Nanobody substitutions against a Bacteroidota HMA domain-containing protein

The nanobody covered a face of β-strands and neighbouring loops on its target, an HMA domain-containing protein from Bacteroidota. This surface mixed glutamates with exposed aromatic side chains and extended to the end of the chain. All structures and binding outcomes described here were predicted by computer, and none was measured.

Target sequence: MTLRIKIKNCTDCKMSITKEPEAVEAFINSKEKIEVETNDQEDNISINIGKNEDGTIYVQIWDALKTEYVIYKDGKNLFEEYL

Starting nanobody: EVQLVESGGGVVQPGGSLRLSCAASGFTVSDYRMYWYRQAAGIERELIASITTEDYTAYVKSVKGRFTISRDNSENTMYLQMNSLRAEDTGLYYCAKQSGPNLGPPEPVGSNEKYWGQGTLVTVSS

Modelled complex:
Amino acid sequence: MTLRIKIKNCTDCKMSITKEPEAVEAFINSKEKIEVETNDQEDNISINIGKNEDGTIYVQIWDALKTEYVIYKDGKNLFEEYL
Amino acid sequence: EVQLVESGGGVVQPGGSLRLSCAASGFTVSDYRMYWYRQAAGIERELIASITTEDYTAYVKSVKGRFTISRDNSENTMYLQMNSLRAEDTGLYYCAKQSGPNLGPPEPVGSNEKYWGQGTLVTVSS
Repeated sequence: MTLRIKIKNCTDCKMSITKEPEAVEAFINSKEKIEVETNDQEDNISINIGKNEDGTIYVQIWDALKTEYVIYKDGKNLFEEYL
Repeated sequence: EVQLVESGGGVVQPGGSLRLSCAASGFTVSDYRMYWYRQAAGIERELIASITTEDYTAYVKSVKGRFTISRDNSENTMYLQMNSLRAEDTGLYYCAKQSGPNLGPPEPVGSNEKYWGQGTLVTVSS
């Protein structure tokens, strides 16, 4: 019952990761990856990808039903300090 | 023309309170995500509180329950109420504005960069 989505930063720059609705932000370096984990089975996880003025990429992640989901980096909750 | 001016910092004893203000000009505070960051000496800037255009708030664990982010749209000003201050809260406090308006899911934002104020110093010492 667990959905896992893997995202890898294949750009040459840091990539910003924003967790919604909390609006908290973290960064991952080139070649680093994250894993979005949820028990939500109704296709409610949305991932917005955009480009900043300086050309760097940002990733915005949210659950439209506001169910609980976690973003892991290297097996640890990337946003642990905002629980 | 976008300006953020922090004020209200100072020297306070542990357990004391301070209220920081972020006076904004060149934009309407309620149209953007707003943030408080802090930076202790030798440490990277830390996000400590956020407020969205829908007034959703989030806090880092170390300040949750002690600090409150808010805004007054009639004064175009954001606040950080800081209670039960501790020595580890000492640092330079910055307000920040997200560069582009956040329209919420599913609409993409135009930019995730931030504009920064100059900072206001908070020293908690006995």

Numbering runs sequentially along each chain, without an antibody scheme. All substitutions were in the binder.

The first mutant was Y35M/S50M/S111Y. In CDR1, Y35 had grazed target A23; in CDR2, S50 had hydrogen-bonded to the target's E22 backbone; and in CDR3, S111 had brushed target N52, E53 and Y58. With these substitutions introduced, predicted affinity fell sharply. No reliable complex emerged, leaving the cause unclear, although methionine could not have replaced the serine hydroxyl.

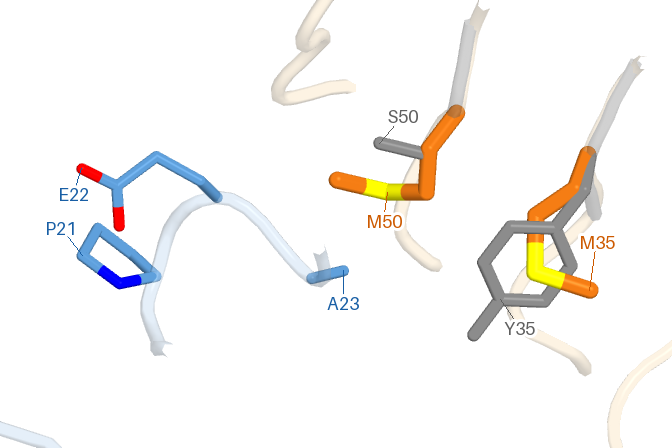
S50M and Y35M are overlaid on the earlier pose near target P21, E22 and A23, with old side chains gray, new ones orange and target residues blue. These views use one predicted model apiece and draw its polar contacts as dashes; a bond that most other predictions lack is treated as absent in the text.

P106G/N112M/E113D altered CDR3. P106 had rested on target W62, N112 had hydrogen-bonded to target S16, T18 and E25, and E113 had touched target N52, close to the like-charged D54. This variant probably bound more strongly, according to the prediction, and became the best design so far. G106 made a backbone hydrogen bond to target N48, M112 lay against target E25 and Y58, and D113 bonded to the target's E53 backbone despite the nearby negative charge. Nonpolar packing and a better-seated loop may both have helped.

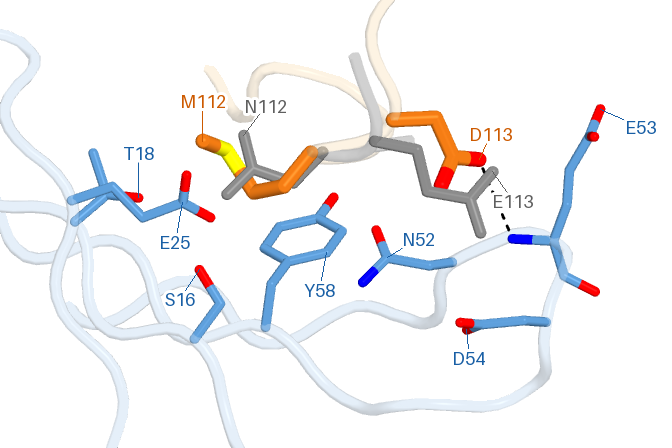
N112M and E113D are shown with target T18, E25, N52, E53 and Y58.

R33D/G100Y replaced a CDR1 arginine that had formed a salt bridge with target E20 and touched A23, and a CDR3 glycine with no lasting contact. In this binder, the pair boosted predicted binding and was carried forward. D33 now faced the like charge of E20, and Y100 found no stable partner. However, binder N102 gained a hydrogen bond to E20 and contact with target W62, while Y35 settled against A23. Removing the arginine may have opened E20 to CDR3.

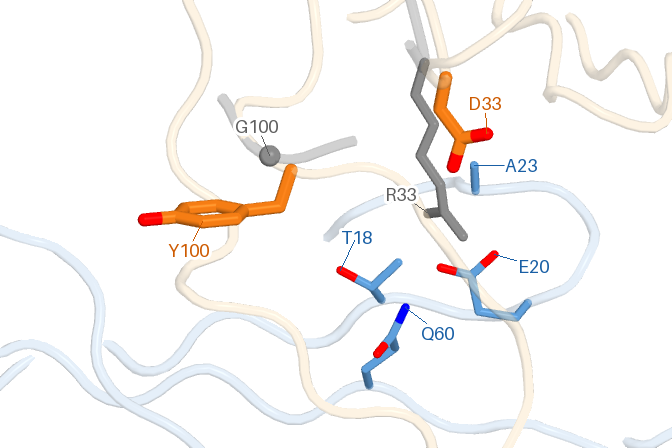
R33D and G100Y are shown with target T18, E20, A23 and Q60.

Y56F/P105L/M112N changed CDR2's Y56, which had touched target P21; CDR3's P105, against target W62 and A64; and M112, against target T18, Y58 and Q60. Against the best design so far, this mutant lost heavily on predicted affinity. F56 kept its contact and N112 recovered its original hydrogen bonds, but L105 only skimmed W62. Poorer CDR3 packing was a likely cause.

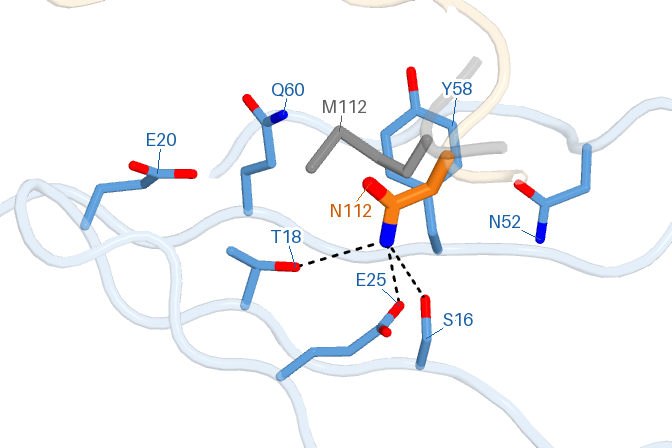
M112N is shown with target S16, T18, E25, Y58 and Q60.

V109P/D113E involved CDR3's V109, which had met target Y58 through packing and a backbone hydrogen bond, and D113, beside target N52 and E53. Computed binding strength seemed about level with the best design so far, which was retained. P109 preserved both Y58 interactions and E113 kept the bond to the E53 backbone, suggesting that both positions tolerated some variation.

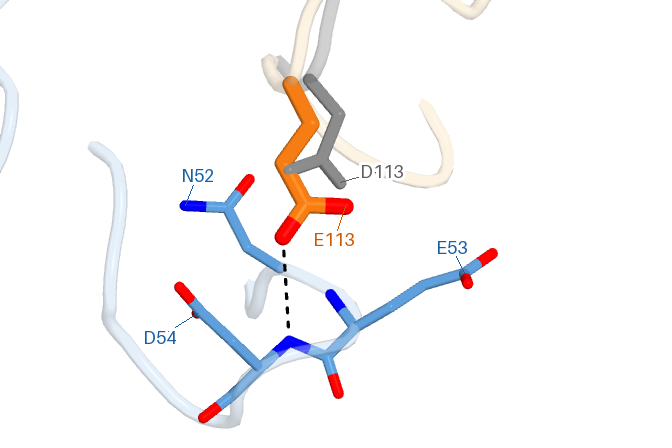
D113E is shown with target N52, E53 and D54.

Y35A/S111R removed the ring lying on target A23 and enlarged a serine that had brushed target K51, N52 and Y58. With the pair introduced, modelled affinity dropped steeply. A35 lost contact, while R111 reached target T18 and A23 and formed a salt bridge with E20. Binder N102 lost its bond to E20, so the arginine may have displaced a useful interaction.

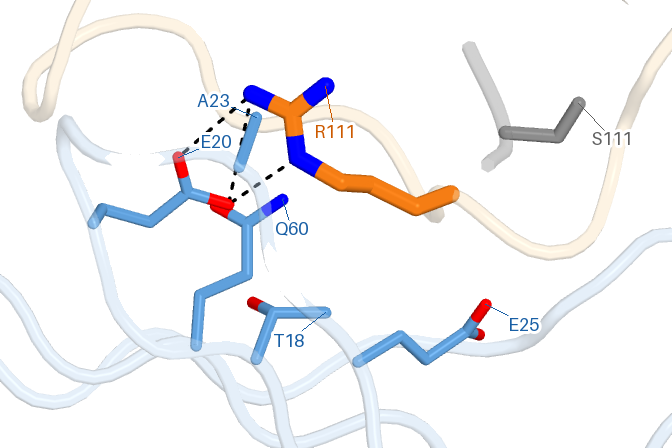
S111R is shown near target T18, E20 and A23, with the old binder overlaid on the new pose.

S50G/S111Y changed the serine bonded to the target's E22 backbone and the lightly engaged S111. This variant was predicted to bind far less strongly. Y111 lay against target N52 and E53, but G50 made no lasting contact, and binder framework residue L47 left target V24. The added aromatic contact apparently could not offset such losses.

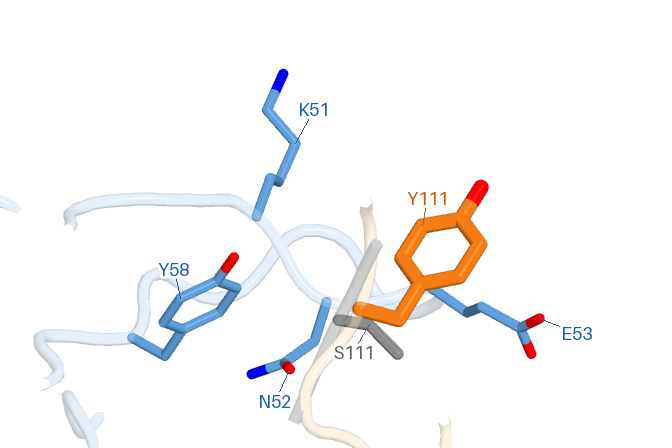
S111Y is shown with target K51, N52, E53 and Y58.

A58F/V109F put rings at CDR2's A58, which had grazed target E22 and V24, and at V109, on target Y58. In this binder, the pair greatly reduced predicted binding. No dependable bound arrangement was found, so crowding by the larger side chains remained only a guess.

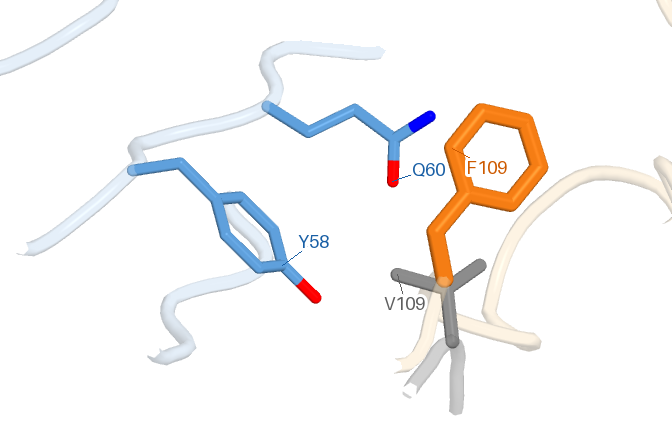
V109F is shown with target Y58 and Q60.

S50L/M112S/D113Q replaced S50 and D113, bonded to the target backbone at E22 and E53 respectively, and M112, on target T18, Y58 and Q60. Against the best design so far, the mutant lost by a wide margin on computed affinity. It could not be placed reliably, perhaps because several anchors were disturbed together.

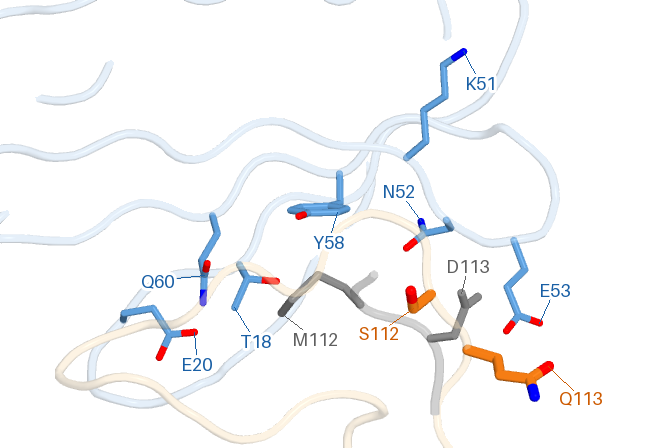
M112S and D113Q are overlaid on the earlier pose near target T18, N52, E53, Y58 and Q60.

E54G/T57I changed CDR2 residues that had no persistent contact with the target. Predicted binding strength seemed higher than for the best design so far, and both substitutions were kept. Neither new residue engaged the target steadily, but binder T52 now met target E22, and binder Y56 touched target T67 and hydrogen-bonded to the L65 backbone. The benefit was probably indirect, through a reshaped loop or less negative charge near an acidic target.

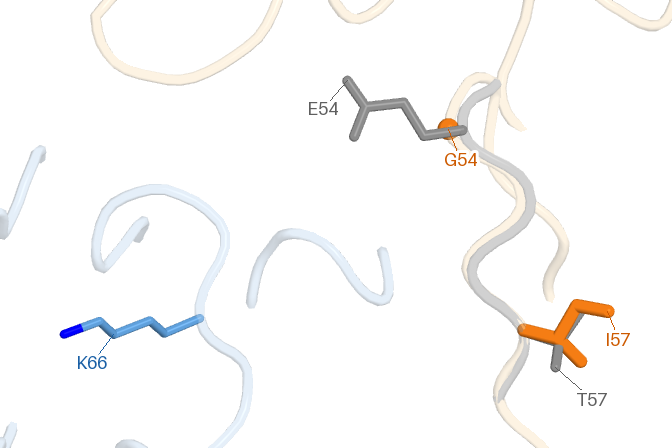
E54G and T57I are shown with target K66.

N102L/G104N/S111G altered CDR3, where N102 had bonded to target E20 and touched W62, G104 had skimmed target N48 and W62, and S111 had brushed target K51, N52 and Y58. With these introduced, predicted affinity fell. L102 only grazed target Q60, N104 had no stable contact, and G111 remained peripheral. Leucine's inability to hydrogen-bond to E20 through its side chain plausibly contributed.

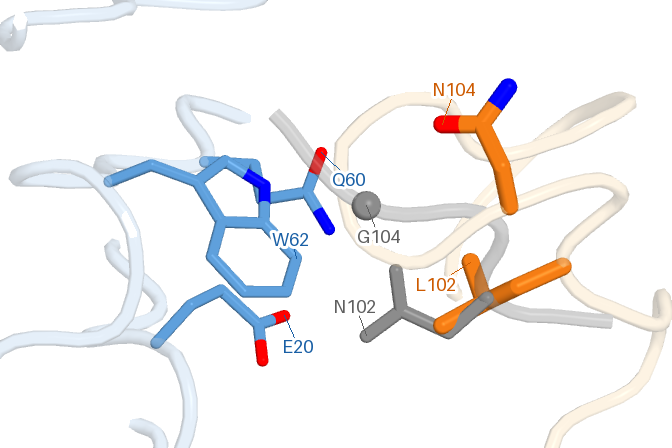
N102L and G104N are shown with target E20, Q60 and W62.

D33S/Y35N replaced the aspartate near target E20 and the tyrosine on target A23. This variant was expected to bind much more weakly. Both new residues merely brushed A23, and binder Y56 shifted from target L65 and T67 to K66. Relieving the charge repulsion apparently counted for less than the lost packing.

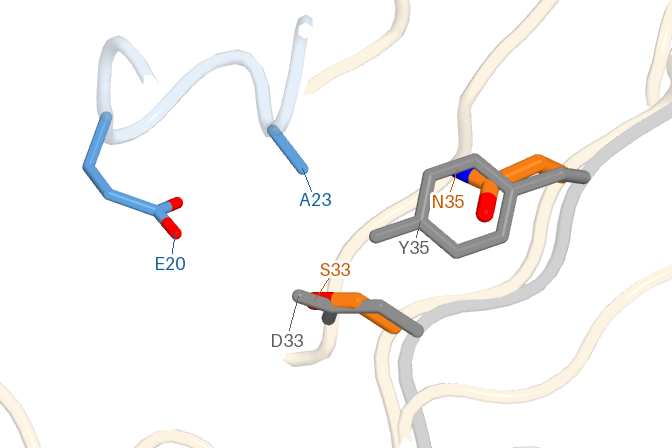
D33S and Y35N are shown with target E20 and A23.

V109F/M112D changed residues that had both rested on target Y58, with M112 also reaching T18 and Q60. In this binder, the pair left predicted binding essentially unchanged and was not adopted. F109 lay against Q60, while D112 touched Y58 near the like-charged target E25. Their backbone hydrogen bonds to target Y58 and N52 survived, which may explain the tolerance.

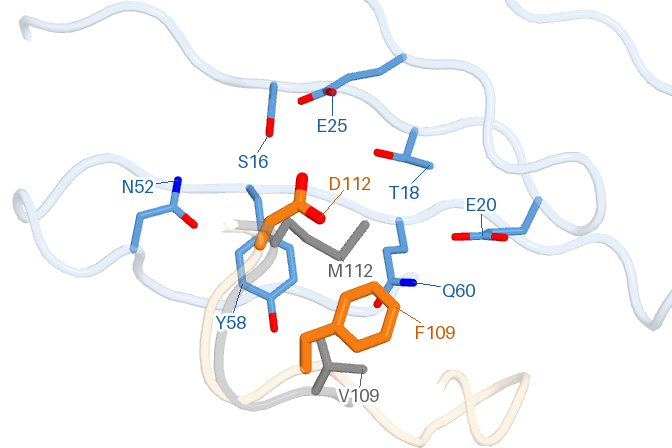
M112D and V109F are shown with target T18, E25, N52, Y58 and Q60.

A58R/P105M replaced the alanine grazing target E22 and V24 and the proline nestled against target W62, A64 and L65. Against the best design so far, this mutant fell far behind on predicted affinity. R58 lay against target E22, V24 and L83, but M105 lost steady contact, and binder N102 let go of E20 and W62. The proline may have been holding that stretch of CDR3 in shape.

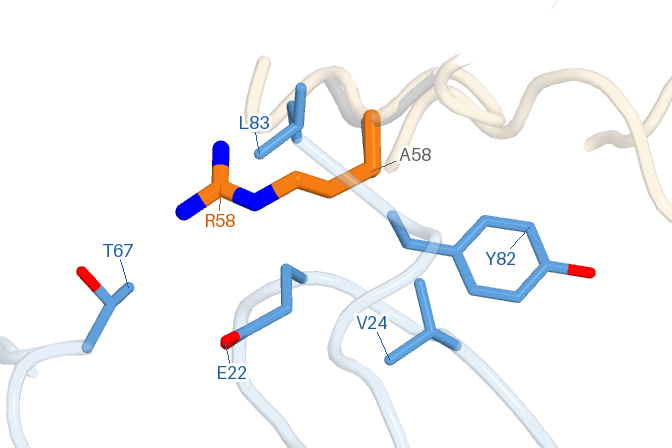
A58R is shown with target E22, V24 and L83.

P105L/D113E changed the same proline and the aspartate on target N52 and E53. Modelled binding strength seemed far lower than for the best design so far. L105 still touched target W62 and A64, and E113 held E53, but binder N102 lost its bond to target E20 and binder V109 left target Y58. Since D113E had been tolerated alongside V109P, the leucine was the likelier cause.

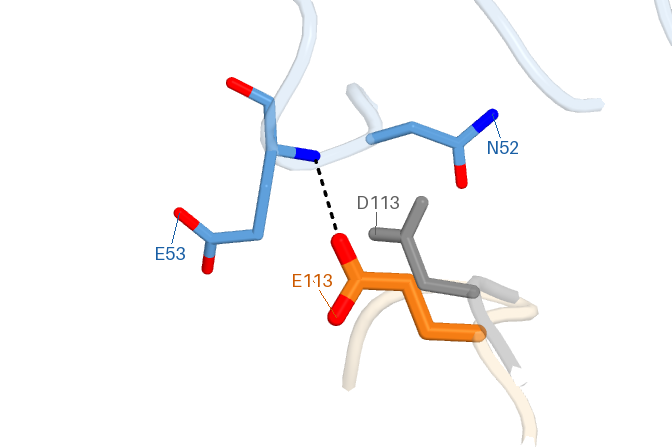
D113E is shown with target N52 and E53.

V109S/M112N placed small polar side chains where V109 had touched target Y58 and M112 had spanned T18, Y58 and Q60. With both introduced, computed affinity fell a long way. Their backbone bonds persisted and N112 hydrogen-bonded to T18 and Q60, but S109 no longer packed against Y58, and binder P105 left target A64 and L65. This patch may need a nonpolar side chain from at least one of the two positions.

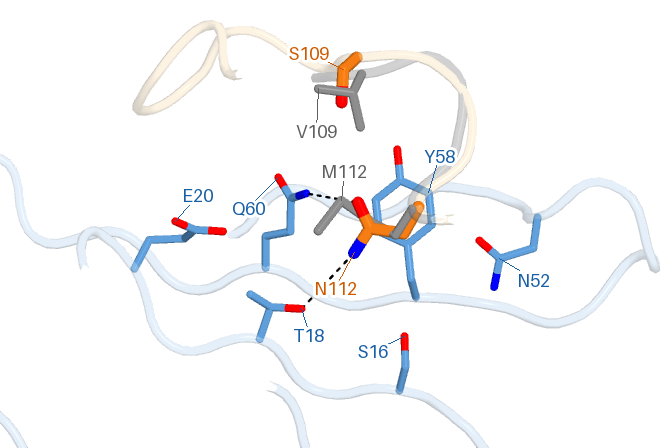
M112N and V109S are shown with target T18, N52, Y58 and Q60.

P105L/G106Y/D113Y replaced the proline on target W62, A64 and L65, the glycine skimming target S46 and N48, and the aspartate on target N52 and E53. The prediction was that this variant probably bound far less strongly. L105 retained only A64, and both tyrosines made just glancing contact. The added bulk seemed to unseat the loop.

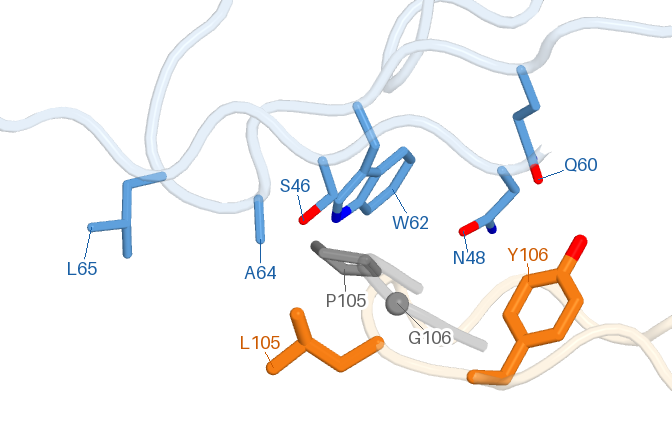
P105L and G106Y are shown with target N48, W62, A64 and L65.

G104S/P105L changed the glycine grazing target N48 and W62, together with the proline on W62, A64 and L65. In this binder, the pair sharply reduced predicted binding. S104 had no lasting contact, L105 retained only L65, and binder V109 again left target Y58. This suggested that the proline also positioned residues further along CDR3.

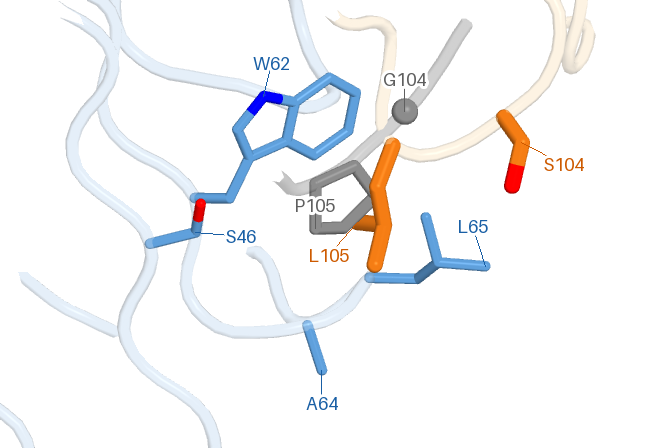
P105L and G104S are shown with target S46, W62, A64 and L65.

The best design overall combined P106G/N112M/E113D, R33D/G100Y and E54G/T57I. It was predicted to bind far more strongly than the starting nanobody, with a confidently modelled interface.

Final nanobody: EVQLVESGGGVVQPGGSLRLSCAASGFTVSDYDMYWYRQAAGIERELIASITTGDYIAYVKSVKGRFTISRDNSENTMYLQMNSLRAEDTGLYYCAKQSYPNLGPGEPVGSMDKYWGQGTLVTVSS

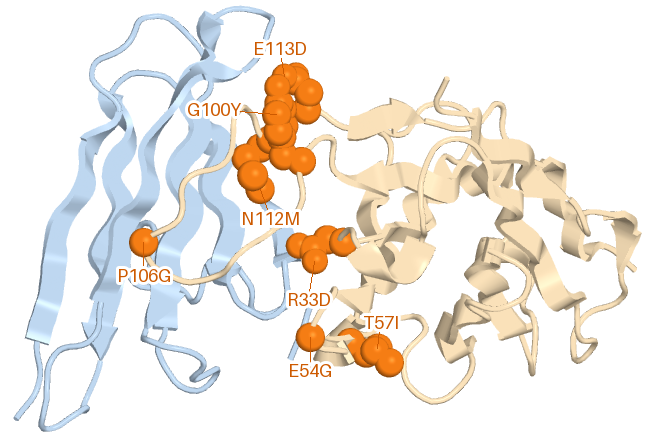
The whole final complex is shown with the target pale blue, the binder pale orange and side chains that differ from the start as orange spheres.

Because substitutions always came in groups, the preferences at single positions were inferences. In CDR3, the predictions most consistently favored proline at 105, against target W62, A64 and L65. They also favored a hydrogen-bond donor at 102 for target E20, and a nonpolar side chain at 109 or 112 over target Y58 and Q60, with the backbone bonds of both intact. Either aspartate or glutamate at 113 could reach the target's E53 backbone, and binder K114 paired with target E25.

Elsewhere, the predictions favored tyrosine at 35 against target A23, serine at 50 for the target's E22 backbone, and a CDR2 that brought T52 and Y56 onto the surface. Framework residues L47, V60, K61 and K64 held the target's E80 to L83 segment but were never varied. The changes to avoid, on these predictions, were replacing P105, Y35 or S50, adding bulk at 58 or 111, and making both 109 and 112 small and polar. Although the surface was acidic, arginine at 33, 58 or 111 appeared in the weaker design of each comparison, so the predictions seemed to favor loop fit over added positive charge.